Designing a minibinder against an acyl carrier protein

The surface this binder covers on the acyl carrier protein from Saccharomonospora is a patch of helical leucines and a valine, bordered by aspartates and glutamates. The binder is a 94-residue helical minibinder. Every structure and outcome here is computed, not measured.

Target sequence: MTTFGLEDLKRLLTSDSNTGDGSEITESSLTDEFTELGYDSLALLELVSKVEREFGIKLPDDALENMLTPKSTVDYISARIAEKEENRT

Starting binder: SSKEKLKELIAVIEAIIEVLENPDEDSDEIAAELADELKEAFDKAAEDNDFSDRDFAQARRIYKFLKSGKISKRQRYFAIRALRELKEIVEKKL

Initially, the binder's helix 4 lays Phe78 on target Leu44, Leu45, Val48 and Leu64, with Arg74 and Glu85 making polar contacts on either side. Helix 3 covers target Asp40 and Leu42. Each variant mutates the parent, the best binder so far.

Would Q58L with R81H be expected to raise or lower binding? Raise it, most likely. Leu58 in helix 3 still rests against target Asp40, and His81 in helix 4 against target Leu64. Binder Arg74 loses its salt bridge to target Asp61, while Lys73 and Gln75 gain contacts. These shifts offer no clear explanation. Both mutations enter the parent.

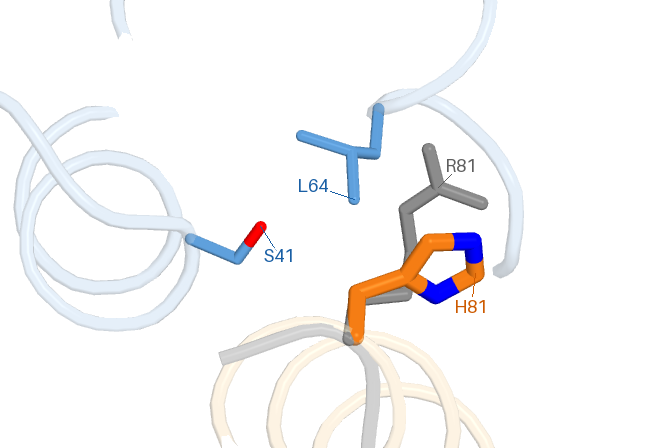
R81H near target Ser41 and Leu64, with the old side chain gray, the new one orange and target residues blue. In every panel, a dashed line is a polar contact in that particular model; the text counts only contacts that most of the models share.

Are K73Q, R74M, F78E and E85A together beneficial, detrimental or neutral? Strongly detrimental, by prediction. No reliable complex emerges. Helix 4 gives up Arg74's salt bridge to target Glu52 and Glu85's hydrogen bonds to target Ser41, while a charge replaces the ring facing the leucines. Any of these could be costly.

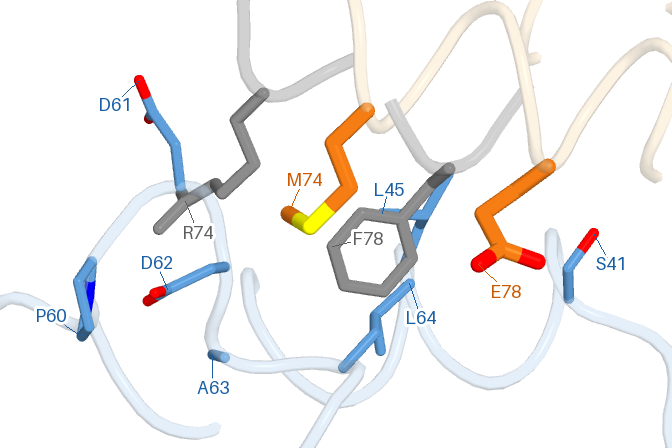
F78E and R74M beside target Leu45, Asp61 and Leu64.

Is the binder improved by R61K, F78L and E85D? It appears not; predicted binding worsens sharply. The model cannot place this variant confidently. Each swap looks conservative, but shorter side chains may fall short of their target partners: Asp40 for Arg61, the hydrophobic patch for Phe78 and Ser41 for Glu85.

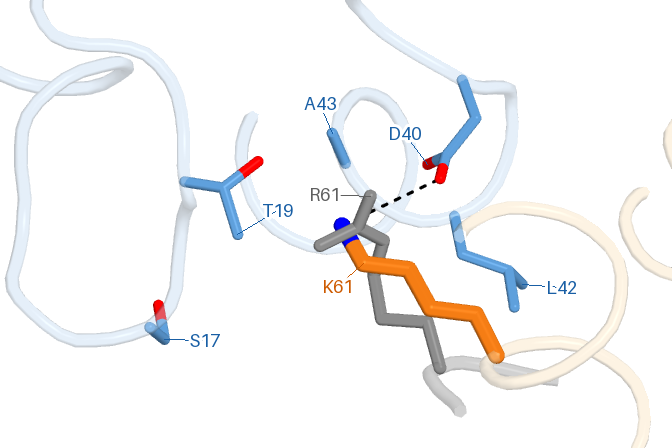
R61K near target Asp40, Leu42 and Ala43.

Do K7L, A57N and F65Y make a better, worse or equivalent binder? A better one, as modelled. In helix 3, Asn57 hydrogen-bonds to target Asp21, where alanine had no steady contact. Tyr65 keeps the ring on target Leu42, reaches Leu45 and hydrogen-bonds to Glu46. Binder Arg74 regains its bridge to target Asp61, though Arg54 loses one to target Glu24, and Leu7 stays off the interface. The added bonds plausibly help, and all three mutations carry forward.

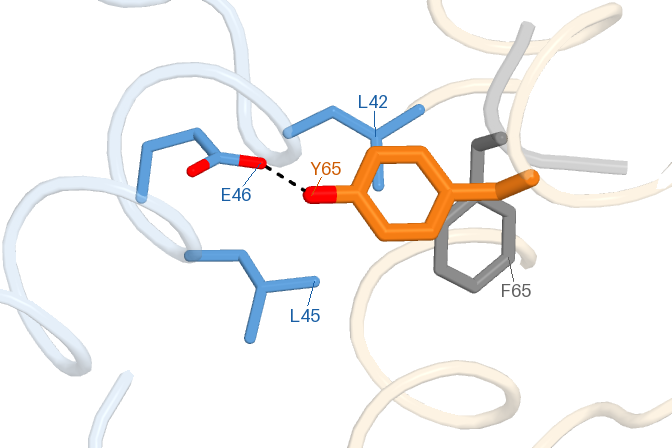
F65Y beside target Leu42, Leu45 and Glu46.

Should N57H, K73L, Q75R and F78L raise or lower binding? Lower it greatly, most likely. The docking becomes uncertain. Binder Lys73 and Gln75 only graze the target in the parent, so suspicion falls more on losing Asn57's hydrogen bond or shrinking Phe78 to leucine.

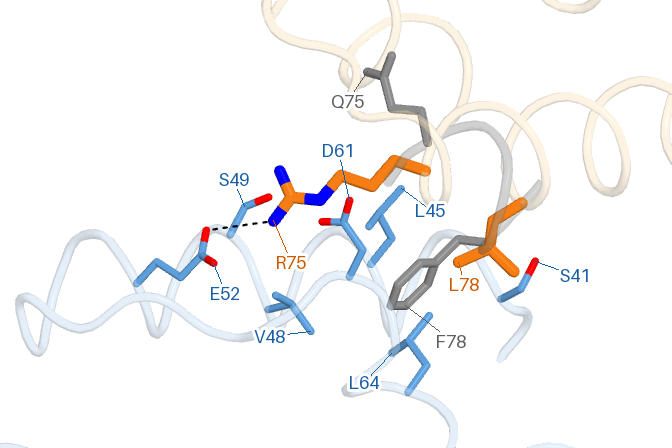
F78L and Q75R near target Leu45, Val48 and Glu52.

Which label fits R54E with F78R: beneficial, detrimental or neutral? Highly detrimental, the prediction says. No convincing pose remains. Binder Arg54 had hydrogen-bonded to target Ser23 and the Asp21 backbone, and glutamate may be repelled by that acidic loop. Arginine at 78 would bring charge into the hydrophobic patch.

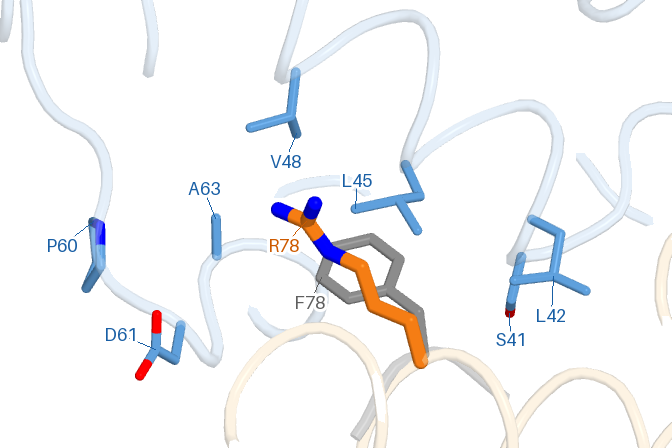
F78R near target Leu42, Leu45 and Val48, with the variant laid onto the parent's pose.

Do R74A and Y77W improve the binder? Apparently not; modelled binding falls steeply. Ala74 still touches target Asp61, but the salt bridges to Glu52 and Asp61 and the hydrogen bond to the Leu59 backbone vanish. Trp77 stays on target Leu64 without tyrosine's hydrogen bond to Glu65. The acidic border seems to need polar partners.

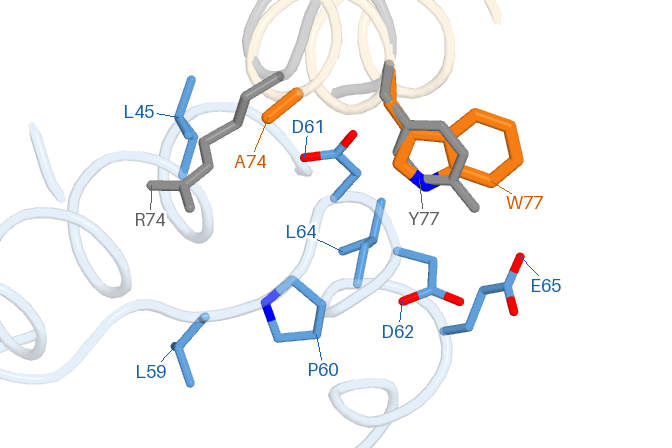
Y77W and R74A near target Leu59, Asp61, Leu64 and Glu65.

How do L58F, A79D, H81Y and E85M compare with the parent: better, worse or equivalent? Far worse, by prediction. The binder finds no dependable placement. Met85 cannot reproduce glutamate's hydrogen bonds to target Ser41, Asp79 puts charge near target Leu42, and the larger side chains at 58 and 81 may crowd the interface.

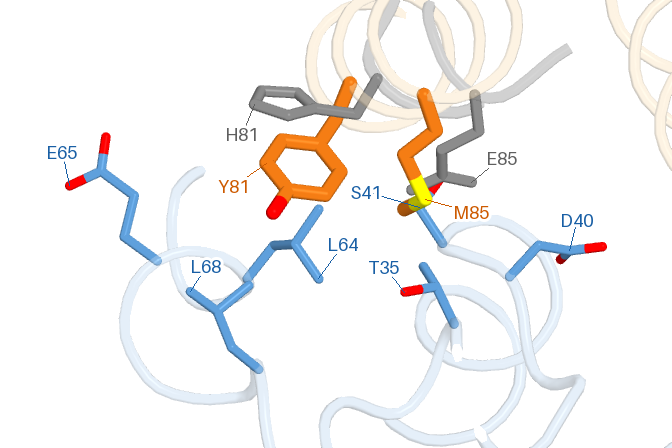
E85M and H81Y near target Asp40, Ser41 and Leu64.

Would K73G with F78A be expected to raise or lower binding? Lower it, most likely, and by a lot. Ala78 touches target Ser41 and Leu45 but no longer Leu44, Val48 or Leu64, and binder Arg74, Tyr77 and His81 also lose contacts. The missing ring is the likelier cause, although Gly73 could loosen the helix.

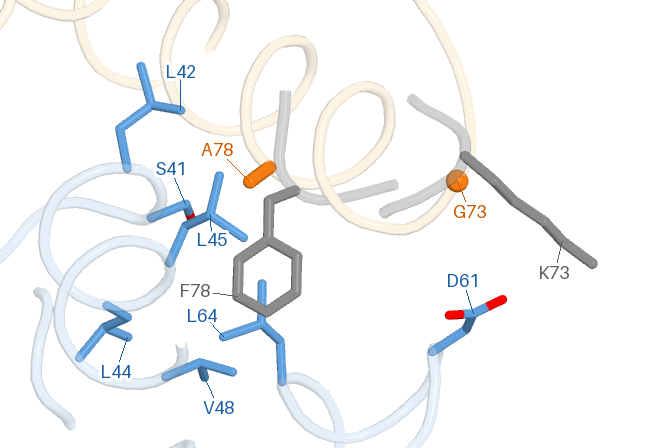
F78A and K73G near target Leu45, Val48, Asp61 and Leu64.

Are E4A, D43N and F56I beneficial, detrimental or neutral? Detrimental, as computed. These positions, in binder helices 1, 2 and 3, make no steady target contact before or after, so contacts cannot explain the result. An effect on the binder's own packing is possible.

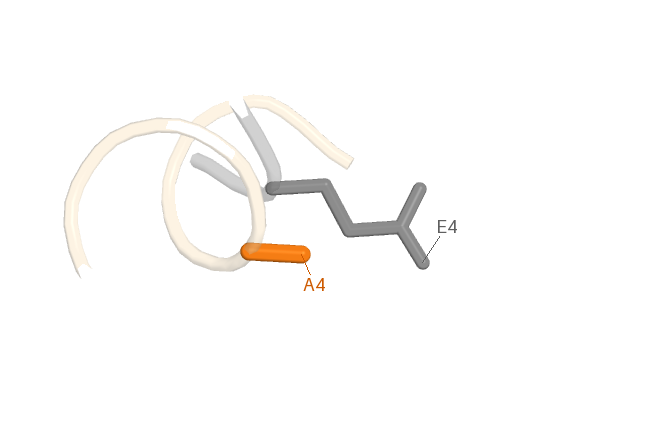
E4A, with no target residue close enough to draw.

Is the binder improved by N57A, L58F, A59L and H81F? It appears not; predicted binding is much weaker. Ala57 drops the hydrogen bond to target Asp21. Phe58 and Phe81 keep their predecessors' partners, and Leu59 has none. Binder Ile62 also leaves target Leu42, and Tyr65 loses its bond to target Glu46, so added bulk may disturb helix 3.

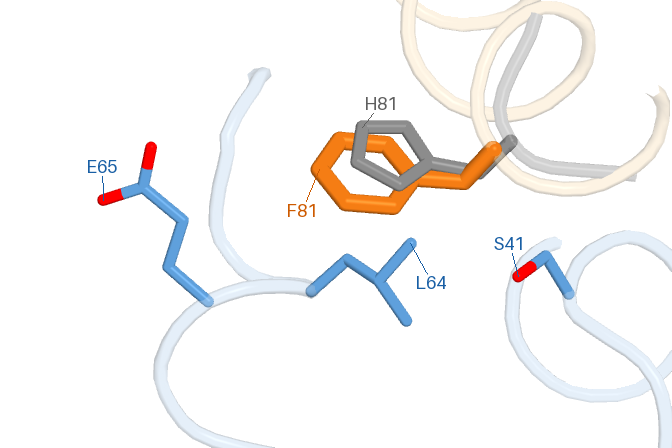
H81F near target Ser41, Leu64 and Glu65.

Do E4A, N49G, K73A and A79L give a better, worse or equivalent binder? A better one, the model predicts. Leu79 in helix 4 presses on target Leu42, which alanine only brushed. Ala73 grazes target Asp61 as lysine did, while Ala4 and the loop residue Gly49 stay off the interface. The added hydrophobic packing may outweigh lost contacts, including binder Ile62 on target Leu42 and binder Tyr65's bond to target Glu46. All four join the parent.

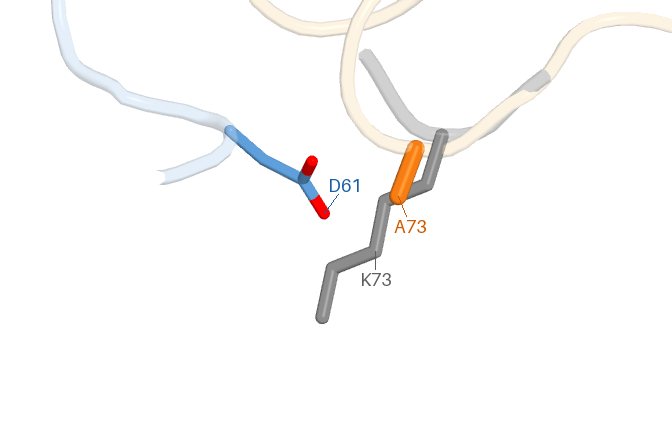
K73A beside target Asp61.

Should R54V, L58I, I62V and E85L raise or lower binding? Lower it, most likely. Val54 loses arginine's salt bridge and hydrogen bond to target Asp21, and Leu85 loses the bonds to target Ser41. Ile58 stays on target Asp40 and Val62 meets target Leu42. New bonds to target Asp21 and Glu46 from other binder residues apparently fail to compensate.

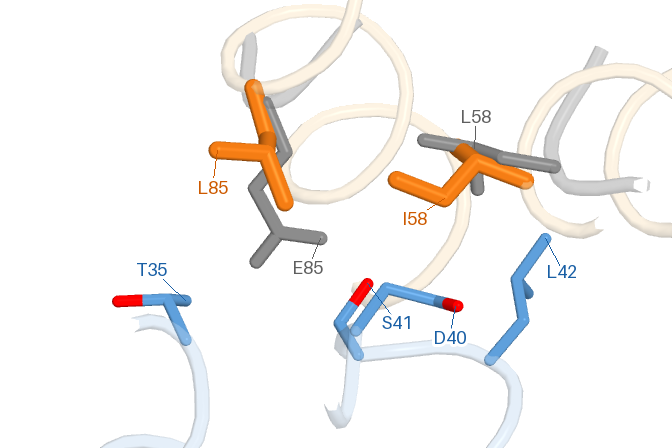
E85L and L58I near target Thr35, Asp40 and Ser41.

Is R61K with A82L beneficial, detrimental or neutral? Severely detrimental, by prediction. The pose is no longer trustworthy. Binder Ala82 already sits against target Leu42, so leucine may not fit, and lysine may not reproduce Arg61's hold on target Asp40.

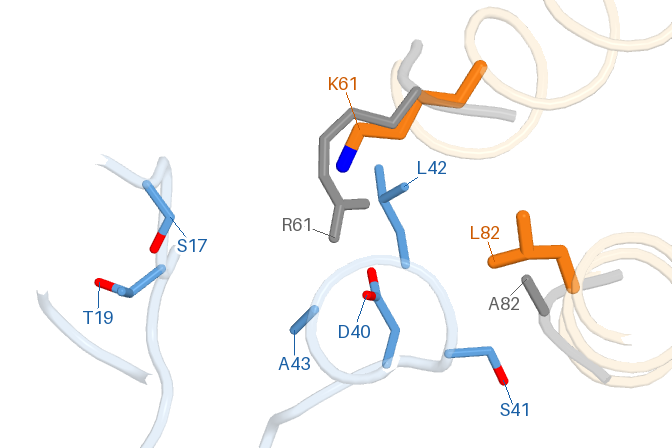
R61K and A82L near target Asp40, Ser41 and Leu42.

Do R54K, F78K and A82V improve the binder? It seems not; expected binding drops heavily. No well-defined complex forms in the model. Lys54 keeps the positive charge near target Asp21, but Lys78 would put one among the leucines, and Val82 may crowd target Leu42.

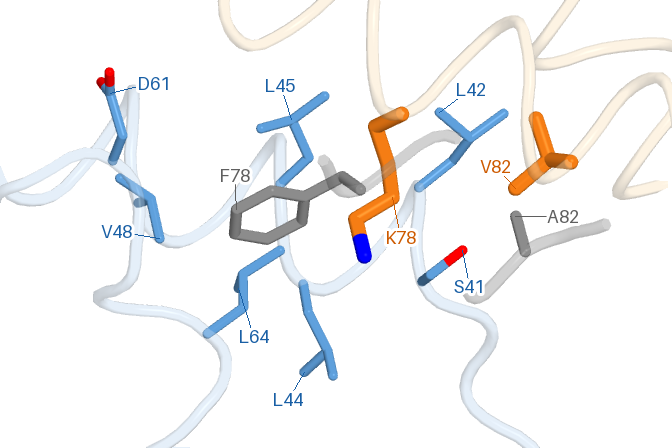
F78K and A82V near target Leu42, Leu45 and Leu64.

Is the variant with R54N and F78E better, worse or equivalent? Much worse, as predicted. Its position on the target is unresolved. Asn54 cannot form a salt bridge with target Asp21, and Glu78 would face nonpolar side chains on an otherwise acidic surface.

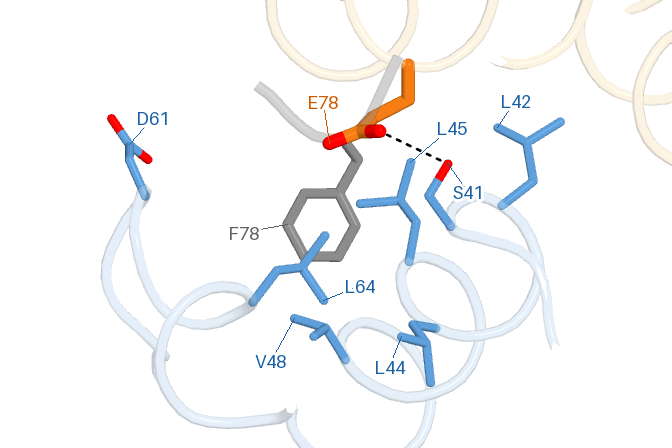
F78E near target Leu44, Leu45, Val48 and Leu64.

Would R61I with Y65D be expected to raise or lower binding? Lower it substantially, most likely. The model settles on no credible arrangement. Ile61 forfeits the salt bridge to target Asp40, while Asp65 replaces the ring on target Leu42 and Leu45 with a negative charge near Glu46.

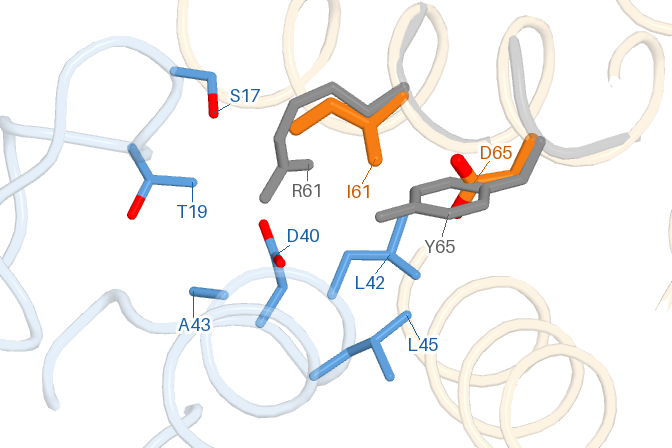
R61I and Y65D near target Asp40, Leu42 and Leu45, with the variant laid onto the parent's pose.

Are R74K, Y77E and E85R beneficial, detrimental or neutral? Markedly detrimental, as computed. Lys74 keeps the links to target Glu52 and Leu59 but loses the Asp61 salt bridge. Glu77 comes off target Leu64 and Glu65, perhaps repelled by nearby acids, and Arg85 holds no steady contact. The parent stands.

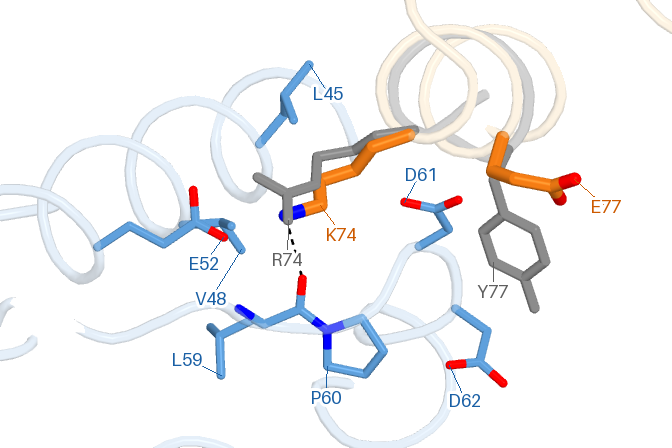
R74K and Y77E near target Glu52, Asp61 and Asp62.

The best design, predicted to bind far better than the start and with a confidently modelled interface, carries E4A, K7L, N49G, A57N, Q58L, F65Y, K73A, A79L and R81H.

Final binder: SSKAKLLELIAVIEAIIEVLENPDEDSDEIAAELADELKEAFDKAAEDGDFSDRDFNLARRIYKYLKSGKISARQRYFLIHALRELKEIVEKKL

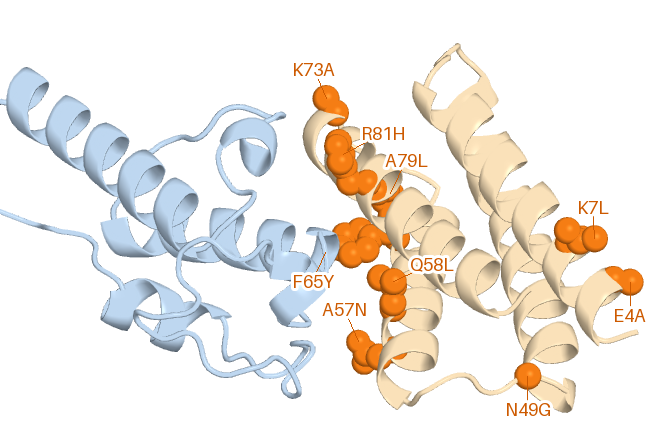
The final complex, with the target pale blue, the binder pale orange and side chains that differ from the start as orange spheres.

What does this target want? Because mutations always came in groups, each preference is an inference. The predictions favor phenylalanine at binder position 78, covering target Leu44, Leu45, Val48 and Leu64; every variant replacing it fares far worse. Around target Leu42 they favor Tyr65, Leu79 and a small Ala82.

At the border, they favor binder arginines at 54, 61 and 74, facing target Asp21, Asp40 and the Glu52 and Asp61 pair respectively. They also favor binder Tyr77 hydrogen-bonding to target Glu65, and binder Glu85 to target Ser41. They argue against charge on the hydrophobic patch, acids facing acids, and extra bulk at binder positions 58, 81 and 82. Even lysine should not be assumed to stand in for arginine.